A nanobody against a YlbF family regulator from Staphylococcus: edits and predicted outcomes

The target is a YlbF family regulator from Staphylococcus, and the surface the binder covers is almost entirely helical. Its middle is greasy: Ile34, Ile40, Met44, Leu47, Ile80, Val86 and Phe89. Charged and polar residues surround this patch, with Lys48 and Lys52 on one side, Glu31 and Asp41 on another, and Arg90, Gln51 and Gln77 close by.

Target sequence: MYDKAEIIAKAQALSDQIKALETVKEYQKVEQQIHRNHHIDAWMADLKQRQKQSVNLQNYGKMEAFKRSEAEIAEIQQKINALPIVTEFRDAQADANDLLQMMINTMADQLNAAHHKQ

The binder is a nanobody, a single antibody domain that reaches its target mainly through three loops, CDR1, CDR2 and CDR3. Residues are numbered sequentially along each chain, not by an antibody scheme.

Starting binder sequence: QVQLVESGGGSVQAGGSLRLSCAASGNISRIKILGWFRQAPGKEREGVAALYKGDGSTYYADSVKGRFTVSLDNAKNTVYLQMNSLKPEDTALYYCAANGLWLPFGVLDPDWYPYWGQGTQVTVSA

Here is the predicted structure of the unmutated complex.
Amino acid sequence: MYDKAEIIAKAQALSDQIKALETVKEYQKVEQQIHRNHHIDAWMADLKQRQKQSVNLQNYGKMEAFKRSEAEIAEIQQKINALPIVTEFRDAQADANDLLQMMINTMADQLNAAHHKQ
Amino acid sequence: QVQLVESGGGSVQAGGSLRLSCAASGNISRIKILGWFRQAPGKEREGVAALYKGDGSTYYADSVKGRFTVSLDNAKNTVYLQMNSLKPEDTALYYCAANGLWLPFGVLDPDWYPYWGQGTQVTVSA
């Protein structure tokens, strides 16, 4: 049988677990929506190839072609950055990371409390 | 044209800590993302942590969340990986990597990174 302090602590831990599950589910939902977007996938694949080419152009001293390549890369990045779903993904990812850090800090506090029980 | 030099590797017992450093030099003003990767013997290189230089946002592989922290000293152009609560599974060659592109996702995919250091060994004894 638990006293009031133990009941409150367990209720708080459960509340944190529920919040973590909801935040993670929202992140997963947005992640799935992004990966189903064939335009984003195509633009990311194009960016990857263009970066490899741009590095080669710079390494071989092809400075005019390099400048054009960098400008084209910037245009593709602007298209990606302008998508609302990309902003939603970044926000959801940040929320999930913040919550994970808070959970880790809480678990560290609980481990210290367990050792302190002596 | 971008040079990355890792340091801070070594041997430590399980539960211990290490801090890796990666000094960036050369044409570093174009770097958008700095990442840490690792490769254990017989395994593929995997992403560990990444940091966006612009806003300081960080991302971690699930296997290291809560144990590892990536940070950046802009004045020294040095990225750090603080590794706490180390496990034998963390034994690997650790690489610093840099990317000139902003990525909305996939920052832990090594195929995005054109610039790599030579690696520093981390060994964790049981």

In the starting model, CDR3 does most of the work. Its Trp102, Pro104 and Phe105 sit on the greasy patch, while Asp109 and Asp111 face the target's lysines. Each trial edits the best design so far and is compared with it. Nobody has measured binding here: the structures and the outcomes are both computed.

Trial 1. The edits are tyrosine 59 to valine in CDR2, and leucine 101 to asparagine, leucine 103 to methionine and proline 104 to lysine in CDR3. There is reason to expect that together they make binding to the target weaker, so the starting design stays the best so far. Before the edits, Tyr59 rests on the target's Gln93, Leu101 on Leu47 and Gln51, and Pro104 on Met44, Ile80 and Val86, while Leu103 makes only slight contact. Afterwards the model settles on no reliable arrangement, so the new contacts cannot be read. One likely problem is a charged lysine placed where proline met greasy side chains, though the four edits cannot be separated.

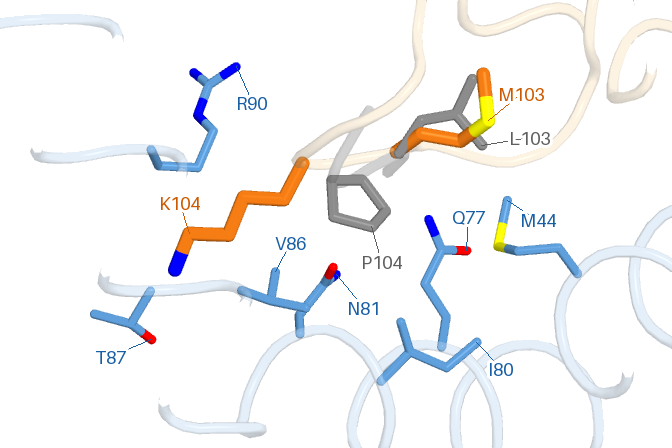
Proline 104 to lysine and leucine 103 to methionine, with target residues Met44, Ile80, Val86 and Arg90 among those drawn; the old side chains are gray, the new ones orange and the target's residues blue. Here and below, any dashes link polar atoms that lie close in one sampled model; some don't hold up in repeat predictions, and the text doesn't count them.

Trial 2. The edit is tryptophan 102 to isoleucine, in CDR3. Predicted affinity for this variant stays about the same, and the best design so far is kept. Trp102 lies against the target's Asn81, Val86 and Arg90, and its backbone hydrogen-bonds to Gln77. Ile102 keeps only the backbone bond. Binder Tyr52 also loses its hydrogen bond to Arg90, and Asp111 its salt bridge with Lys48. The contacts do not explain why so much loss carries so little predicted cost.

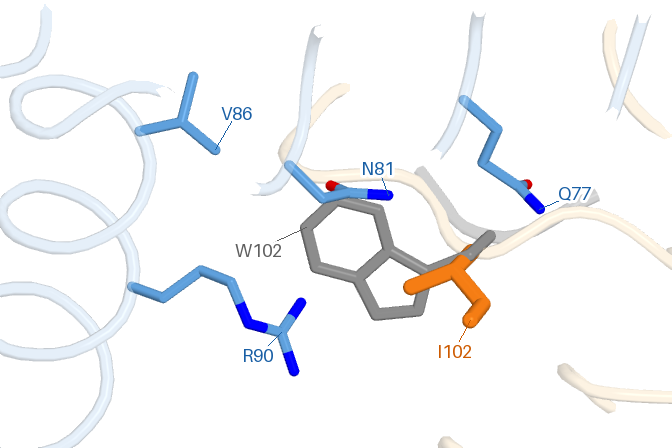
Tryptophan 102 to isoleucine, near target residues Gln77, Asn81, Val86 and Arg90.

Trial 3. The edits are isoleucine 33 to alanine in CDR1 and leucine 101 to isoleucine in CDR3. The pair seems to do essentially nothing to predicted binding, and the best design so far stays. Residue 33 has no lasting contact with the target before or after. Ile101 keeps Leu101's place on the target's Leu47 and Gln51 and also reaches Ile73. Leucine and isoleucine are similar in size and equally greasy, which probably makes this an easy exchange.

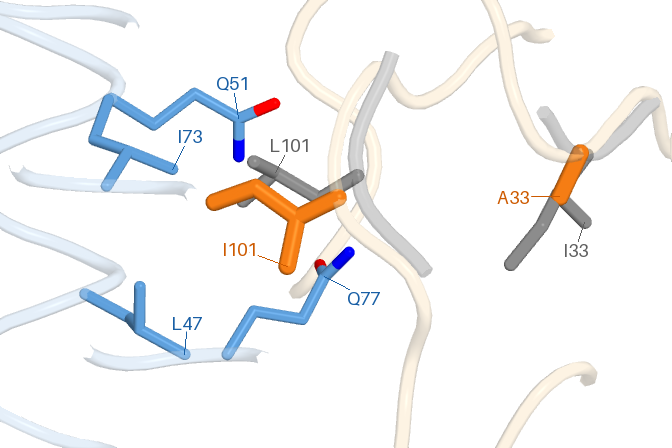
Leucine 101 to isoleucine and isoleucine 33 to alanine, with target residues Leu47, Gln51, Ile73 and Gln77.

Trial 4. The edits are tyrosine 59 to serine in CDR2, and tryptophan 102 to proline, leucine 103 to tyrosine and aspartate 111 to tyrosine in CDR3. According to the prediction, they make the binder far worse at holding the target, and the best design so far is unchanged. Asp111 had formed salt bridges with the target's Lys48 and Lys52, and Trp102 had covered part of the greasy patch. The variant's pose is too uncertain to show what replaces them. Losing the negative charge opposite two lysines may well contribute, but four edits came together.

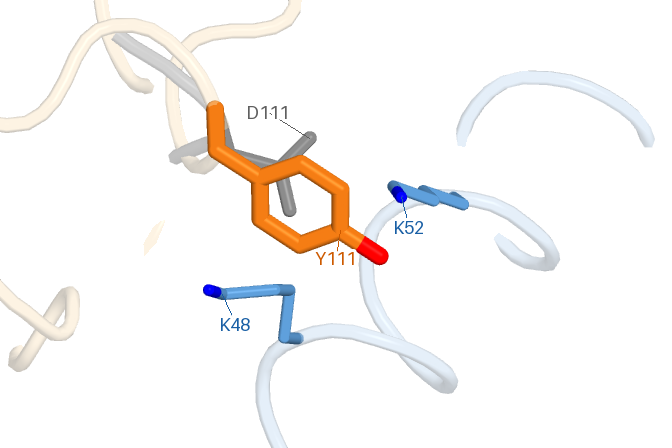
Aspartate 111 to tyrosine, laid onto the earlier design's pose, facing target residues Lys48 and Lys52.

Trial 5. The edits are tyrosine 59 to leucine in CDR2 and leucine 103 to arginine in CDR3. Together in the binder, they weaken predicted binding to the target, so the best design so far stays. Tyr59 had rested on the target's Gln93, and Leu103 had lightly touched Met44 and Arg90. No dependable pose emerges for the variant. A new arginine near the target's own Arg90 could be repelled by it, but the trial cannot say which edit matters.

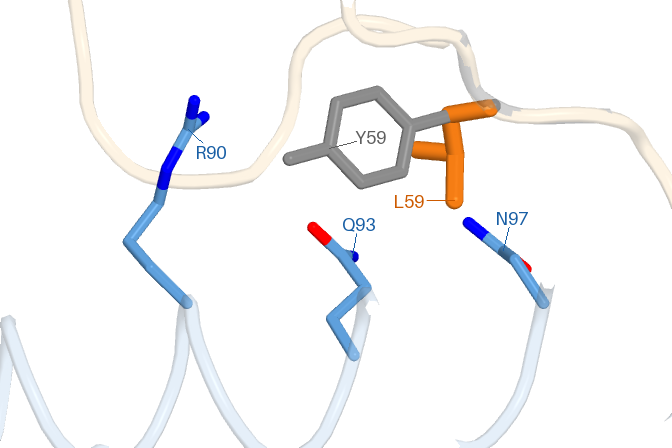
Tyrosine 59 to leucine, laid onto the earlier design's pose, near target residues Arg90, Gln93 and Asn97.

Trial 6. The edits are tyrosine 52 to phenylalanine in CDR2 and leucine 103 to phenylalanine in CDR3. When they are introduced, the complex with the target is predicted to be weaker, and the best design so far is kept. Tyr52 had both packed against the target's Arg90 and hydrogen-bonded to it. Phenylalanine keeps the ring but lacks the hydroxyl, so it offers less to a polar partner. The model gives no trustworthy contacts for the variant, and the share of each edit is unknown.

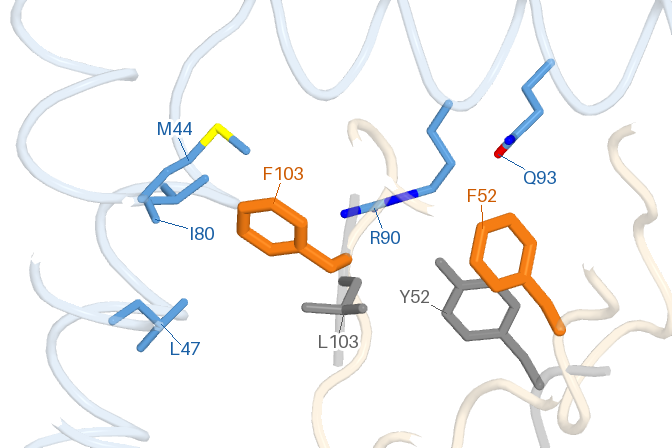
Leucine 103 to phenylalanine and tyrosine 52 to phenylalanine, with target residues Met44, Leu47, Ile80, Arg90 and Gln93.

Trial 7. The edits are isoleucine 28 to threonine in CDR1 and glycine 100 to asparagine in CDR3. There is reason to expect that the pair makes binding to the target stronger, and this variant becomes the best design so far. The contacts do not show why. Residue 28 has no steady contact in either version, and residue 100 only grazes the target's Gln51. Elsewhere, contacts are lost: Tyr52's hydrogen bond to Arg90, Phe105's packing on Phe89 and the bond from Trp112's backbone to Gln51.

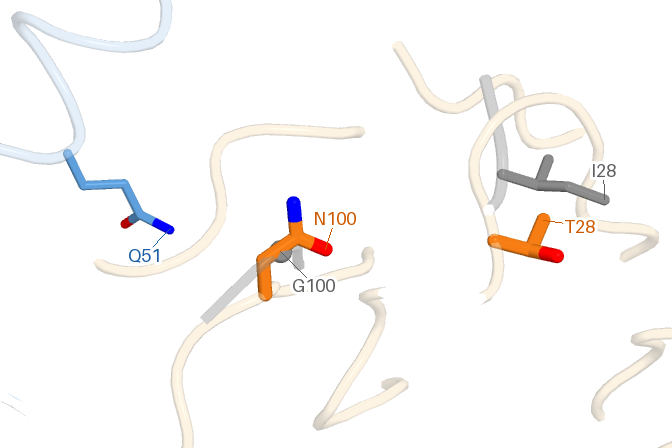
Glycine 100 to asparagine and isoleucine 28 to threonine, with target residue Gln51.

Trial 8. The edit is asparagine 99 to serine, in CDR3. Predicted affinity for this variant goes down, and the best design so far stays. Both side chains are polar, and a hydrogen bond to the target's Gln51 survives the exchange. Tyr52 even regains its contacts with Arg90, and Phe105 its packing on Phe89. Against that, Asp111 loses its salt bridge with Lys52, a loss of paired charge that may account for some of the decline.

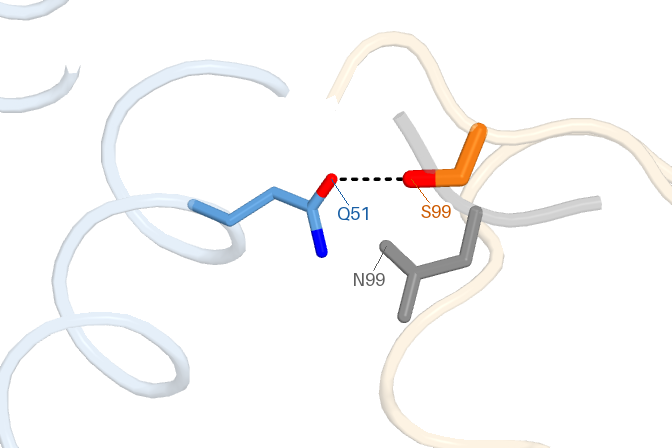
Asparagine 99 to serine, beside target residue Gln51.

Trial 9. The edits are aspartate 55 to serine and threonine 58 to valine in CDR2, and leucine 103 to isoleucine and phenylalanine 105 to leucine in CDR3. The combination seems to help predicted binding, and it becomes the best design so far. Leu105 leaves Phe105's place on the target's Ile34, His35, Ile40 and Met44 for one on Tyr27, Glu31 and Ile34. Val58 gives up a hydrogen bond to Asn97, while Ser55 and Ile103 touch only lightly. Tyr52 now packs on Phe89, and Tyr59 on Thr23 and Val24. This added packing may be the benefit, but no single edit can be credited.

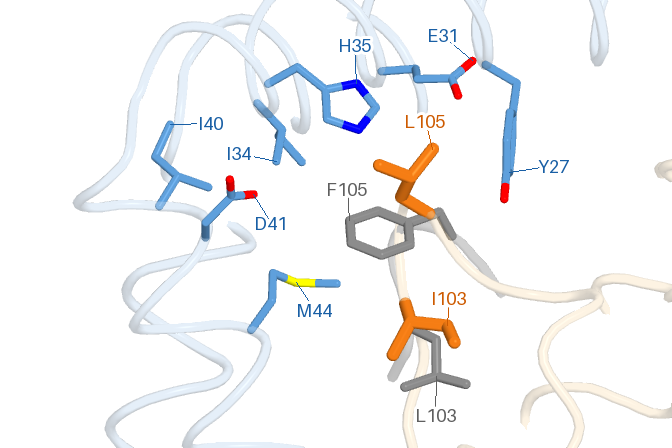
Phenylalanine 105 to leucine and leucine 103 to isoleucine, among target residues Tyr27, Glu31, Ile34, His35, Ile40, Asp41 and Met44.

Trial 10. The edits are asparagine 99 to proline and tyrosine 115 to asparagine, both in CDR3. According to the prediction, they make the binder far worse at holding the target, so the best design so far stays. Asn99 had hydrogen-bonded to the target's Gln51, and Tyr115 had brushed Val55 and Gln58. The variant has no reliable pose. Proline's side chain cannot hydrogen-bond, which is a plausible part of the loss, though the second edit clouds the reading.

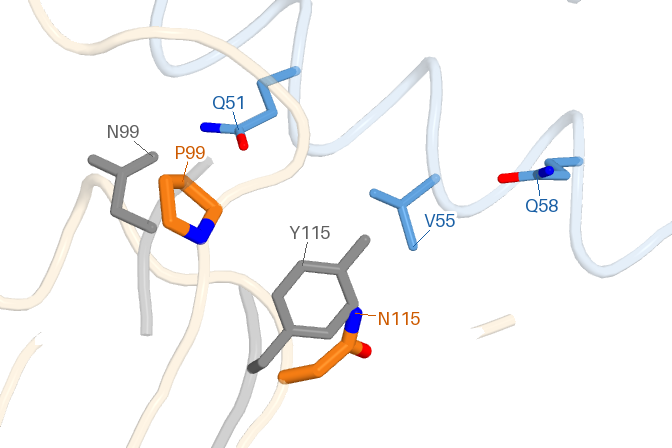
Asparagine 99 to proline and tyrosine 115 to asparagine, with target residues Gln51, Val55 and Gln58.

Trial 11. The edit is isoleucine 103 to glutamine, in CDR3. In the binder, this change weakens predicted binding to the target, and the best design so far is kept. Ile103 only grazes the target's Met44, whereas Gln103 packs against it. Around it, Tyr59 lets go of Thr23, Val24 and Tyr27, while Tyr52 gains Gln93, Ser55 gains a backbone hydrogen bond to Asn97 and Pro104 gains Ile34. More contact does not help here, perhaps because a polar glutamine suits greasy Met44 poorly.

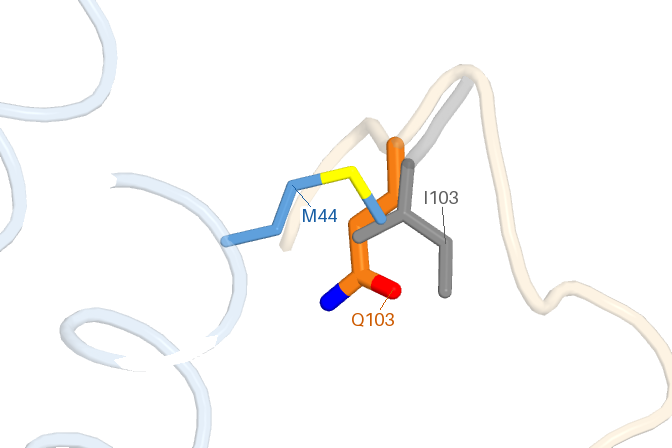
Isoleucine 103 to glutamine, against target residue Met44.

Trial 12. The edits are serine 57 to asparagine in CDR2, and tryptophan 102 to leucine, valine 107 to phenylalanine and aspartate 111 to glutamate in CDR3. When they are introduced, the complex with the target is predicted to be far weaker, and the best design so far stays. The whole binder shifts in the model. Leu102 keeps its backbone bond to Gln77 and its packing on Arg90 but loses Val86 and Phe89. Phe107 moves from Tyr27 to Gln93, and Glu111 holds Lys52 but no longer bridges to Lys48. Weaker greasy packing and lost charge pairing both fit the drop, without showing which dominates.

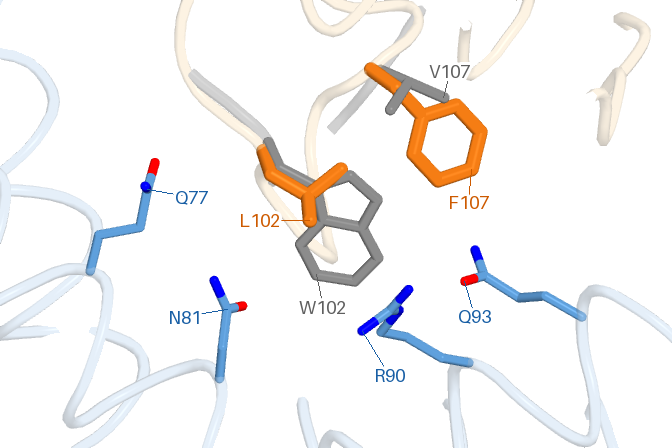
Tryptophan 102 to leucine and valine 107 to phenylalanine, with the old binder laid onto the new pose, near target residues Gln77, Asn81, Arg90 and Gln93.

Trial 13. The edits are glycine 56 to tryptophan in CDR2 and tryptophan 102 to glutamine in CDR3. There is reason to expect that they make binding to the target much weaker, and the best design so far is unchanged. Gln102 keeps the backbone bond to Gln77 and adds a hydrogen bond to Arg90, but the packing on Val86, Phe89 and Arg90 disappears. Trp56 merely brushes Asn97. A polar side chain probably cannot replace tryptophan's greasy cover, though the glycine edit may also do harm.

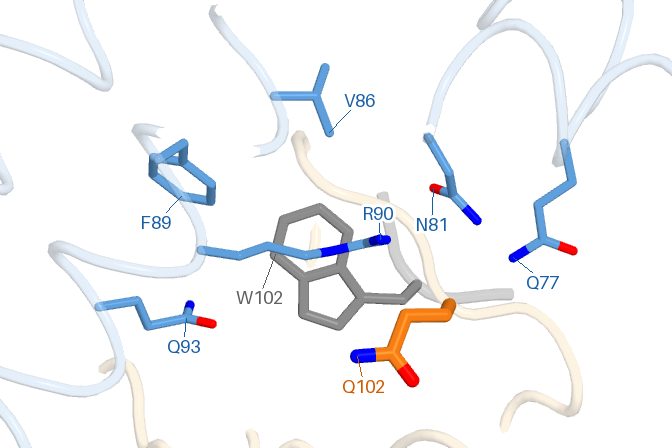
Tryptophan 102 to glutamine, with target residues Gln77, Val86, Phe89 and Arg90 among those drawn.

Trial 14. The edit is leucine 105 to lysine, in CDR3. Predicted affinity for this variant goes up, and it becomes the best design so far. Leu105 had packed on the target's Tyr27, Glu31 and Ile34. Lys105 instead forms a salt bridge with Asp41, hydrogen-bonds to the backbone of Asn37 and lies along His35, Ile40 and Met44. The neighboring changes match those of trial 11, including Tyr59's losses, so they are unlikely to be the cause. The new pairing of opposite charges is the likelier one.

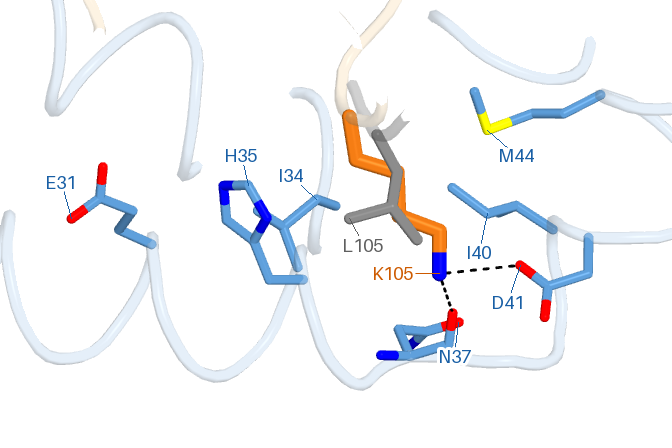
Leucine 105 to lysine, among target residues Glu31, Ile34, His35, Asn37, Ile40, Asp41 and Met44.

Trial 15. The edit is tyrosine 59 to aspartate, in CDR2. The change seems to do almost nothing to predicted binding, so the best design so far stays. Tyr59 had packed on the target's Glu31 and His35, and Asp59 only skims Tyr27. Losing an aromatic ring and gaining a charge at so little predicted cost suggests that this position contributes little in the current pose.

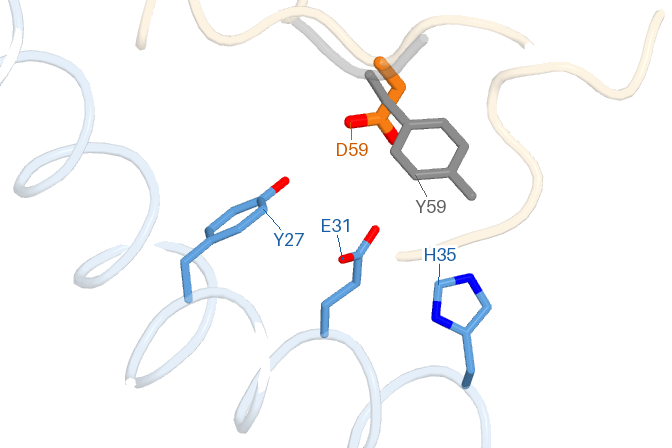
Tyrosine 59 to aspartate, near target residues Tyr27, Glu31 and His35.

Trial 16. The edit is proline 104 to leucine, in CDR3. According to the prediction, it makes the binder far worse at holding the target, and the best design so far is kept. Leu104 still packs on the target's Ile34 and Met44, and it trades Ile80 for Val86 and Phe89. In exchange, Trp102 loses Val86 and Lys105 loses Ile40. The larger side chain may be crowding its neighbors off the greasy patch.

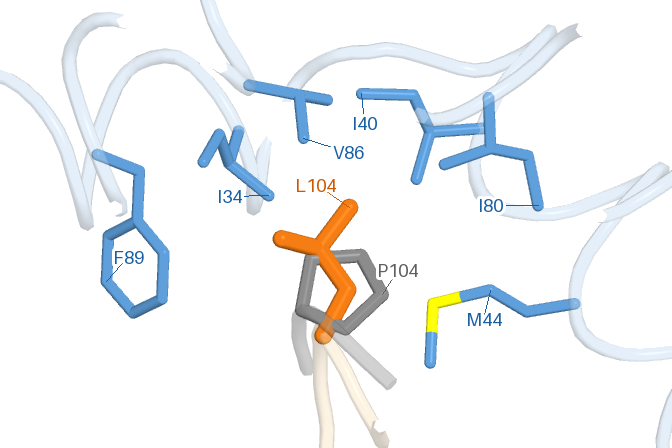
Proline 104 to leucine, among target residues Ile34, Ile40, Met44, Ile80, Val86 and Phe89.

Trial 17. The edits are tryptophan 102 to tyrosine and aspartate 111 to arginine, both in CDR3. Together in the binder, they greatly weaken predicted binding to the target, and the best design so far stays. Trp102 had packed on Val86, Phe89 and Arg90, and Asp111 had bridged to Lys48 and Lys52. The variant's pose is unreliable. Arginine would set positive charge against two lysines, a likely source of repulsion, but the tryptophan edit came with it.

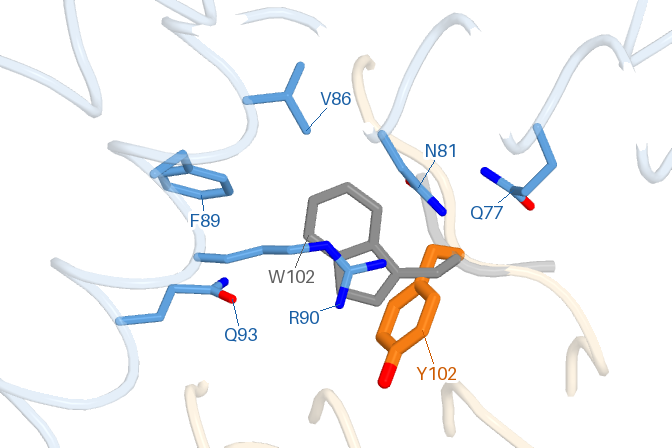
Tryptophan 102 to tyrosine, laid onto the earlier design's pose, with target residues Gln77, Val86, Phe89 and Arg90 among those drawn.

Trial 18. The edit is proline 104 to isoleucine, in CDR3. When it is introduced, the complex with the target is predicted to be weaker, and the best design so far stays. Ile104 keeps Ile34 and Met44 and exchanges Ile80 for Val86 and Phe89, while Lys105 again loses Ile40. As with leucine, extra greasy contact does not pay, perhaps because the bulkier side chain disturbs its neighbor.

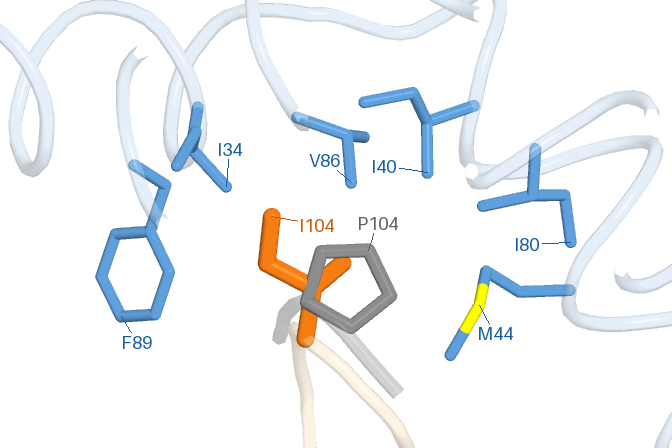
Proline 104 to isoleucine, among target residues Ile34, Ile40, Met44, Ile80, Val86 and Phe89.

The best design overall is the one from trial 14, predicted to bind far better than the start. It carries the edits of trials 7, 9 and 14.

Final binder sequence: QVQLVESGGGSVQAGGSLRLSCAASGNTSRIKILGWFRQAPGKEREGVAALYKGSGSVYYADSVKGRFTVSLDNAKNTVYLQMNSLKPEDTALYYCAANNLWIPKGVLDPDWYPYWGQGTQVTVSA

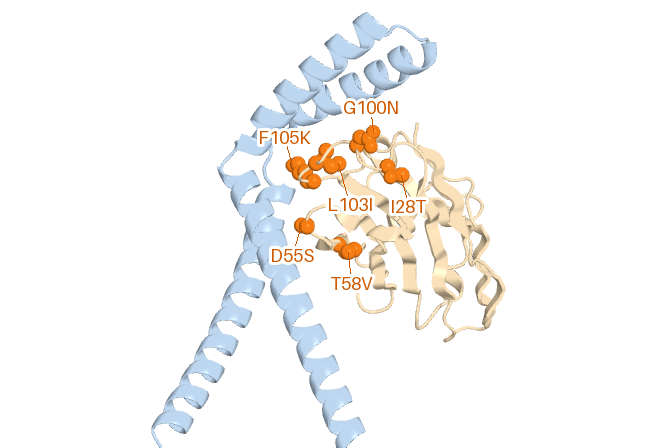
The whole final complex, with the target pale blue, the binder pale orange and the side chains that differ from the start shown as orange spheres.

What this target wants from a binder, as far as the predictions go, is a CDR3 that combines greasy cover with well-placed charge. The clearest lessons come from single edits. At position 105, the predictions favor a lysine that can reach the target's Asp41 while lying along Ile40 and Met44. At 104 they favor proline: leucine and isoleucine both lose despite touching more of the greasy patch. At 99 they favor asparagine, since even serine, which keeps the bond to Gln51, does worse. At 103 a greasy isoleucine is preferred to glutamine.

Other lessons are less certain. Aspartate 111, facing Lys48 and Lys52, looks worth keeping: tyrosine, glutamate and arginine there all appear in far weaker variants, but always with other edits. Tryptophan 102 covers Val86, Phe89 and Arg90 in the final design. Isoleucine cost little there in the starting design, while proline, leucine, glutamine and tyrosine appear only in losing combinations. Position 101 seems to accept leucine or isoleucine, and position 59 tolerates aspartate, so it may be a freer place to vary.

The predictions advise against removing negative charge opposite the lysines, putting bulk at 104, or judging an edit by its number of contacts alone. The gain from threonine 28 and asparagine 100 remains unexplained, a reminder that a model's contacts do not account for everything it predicts.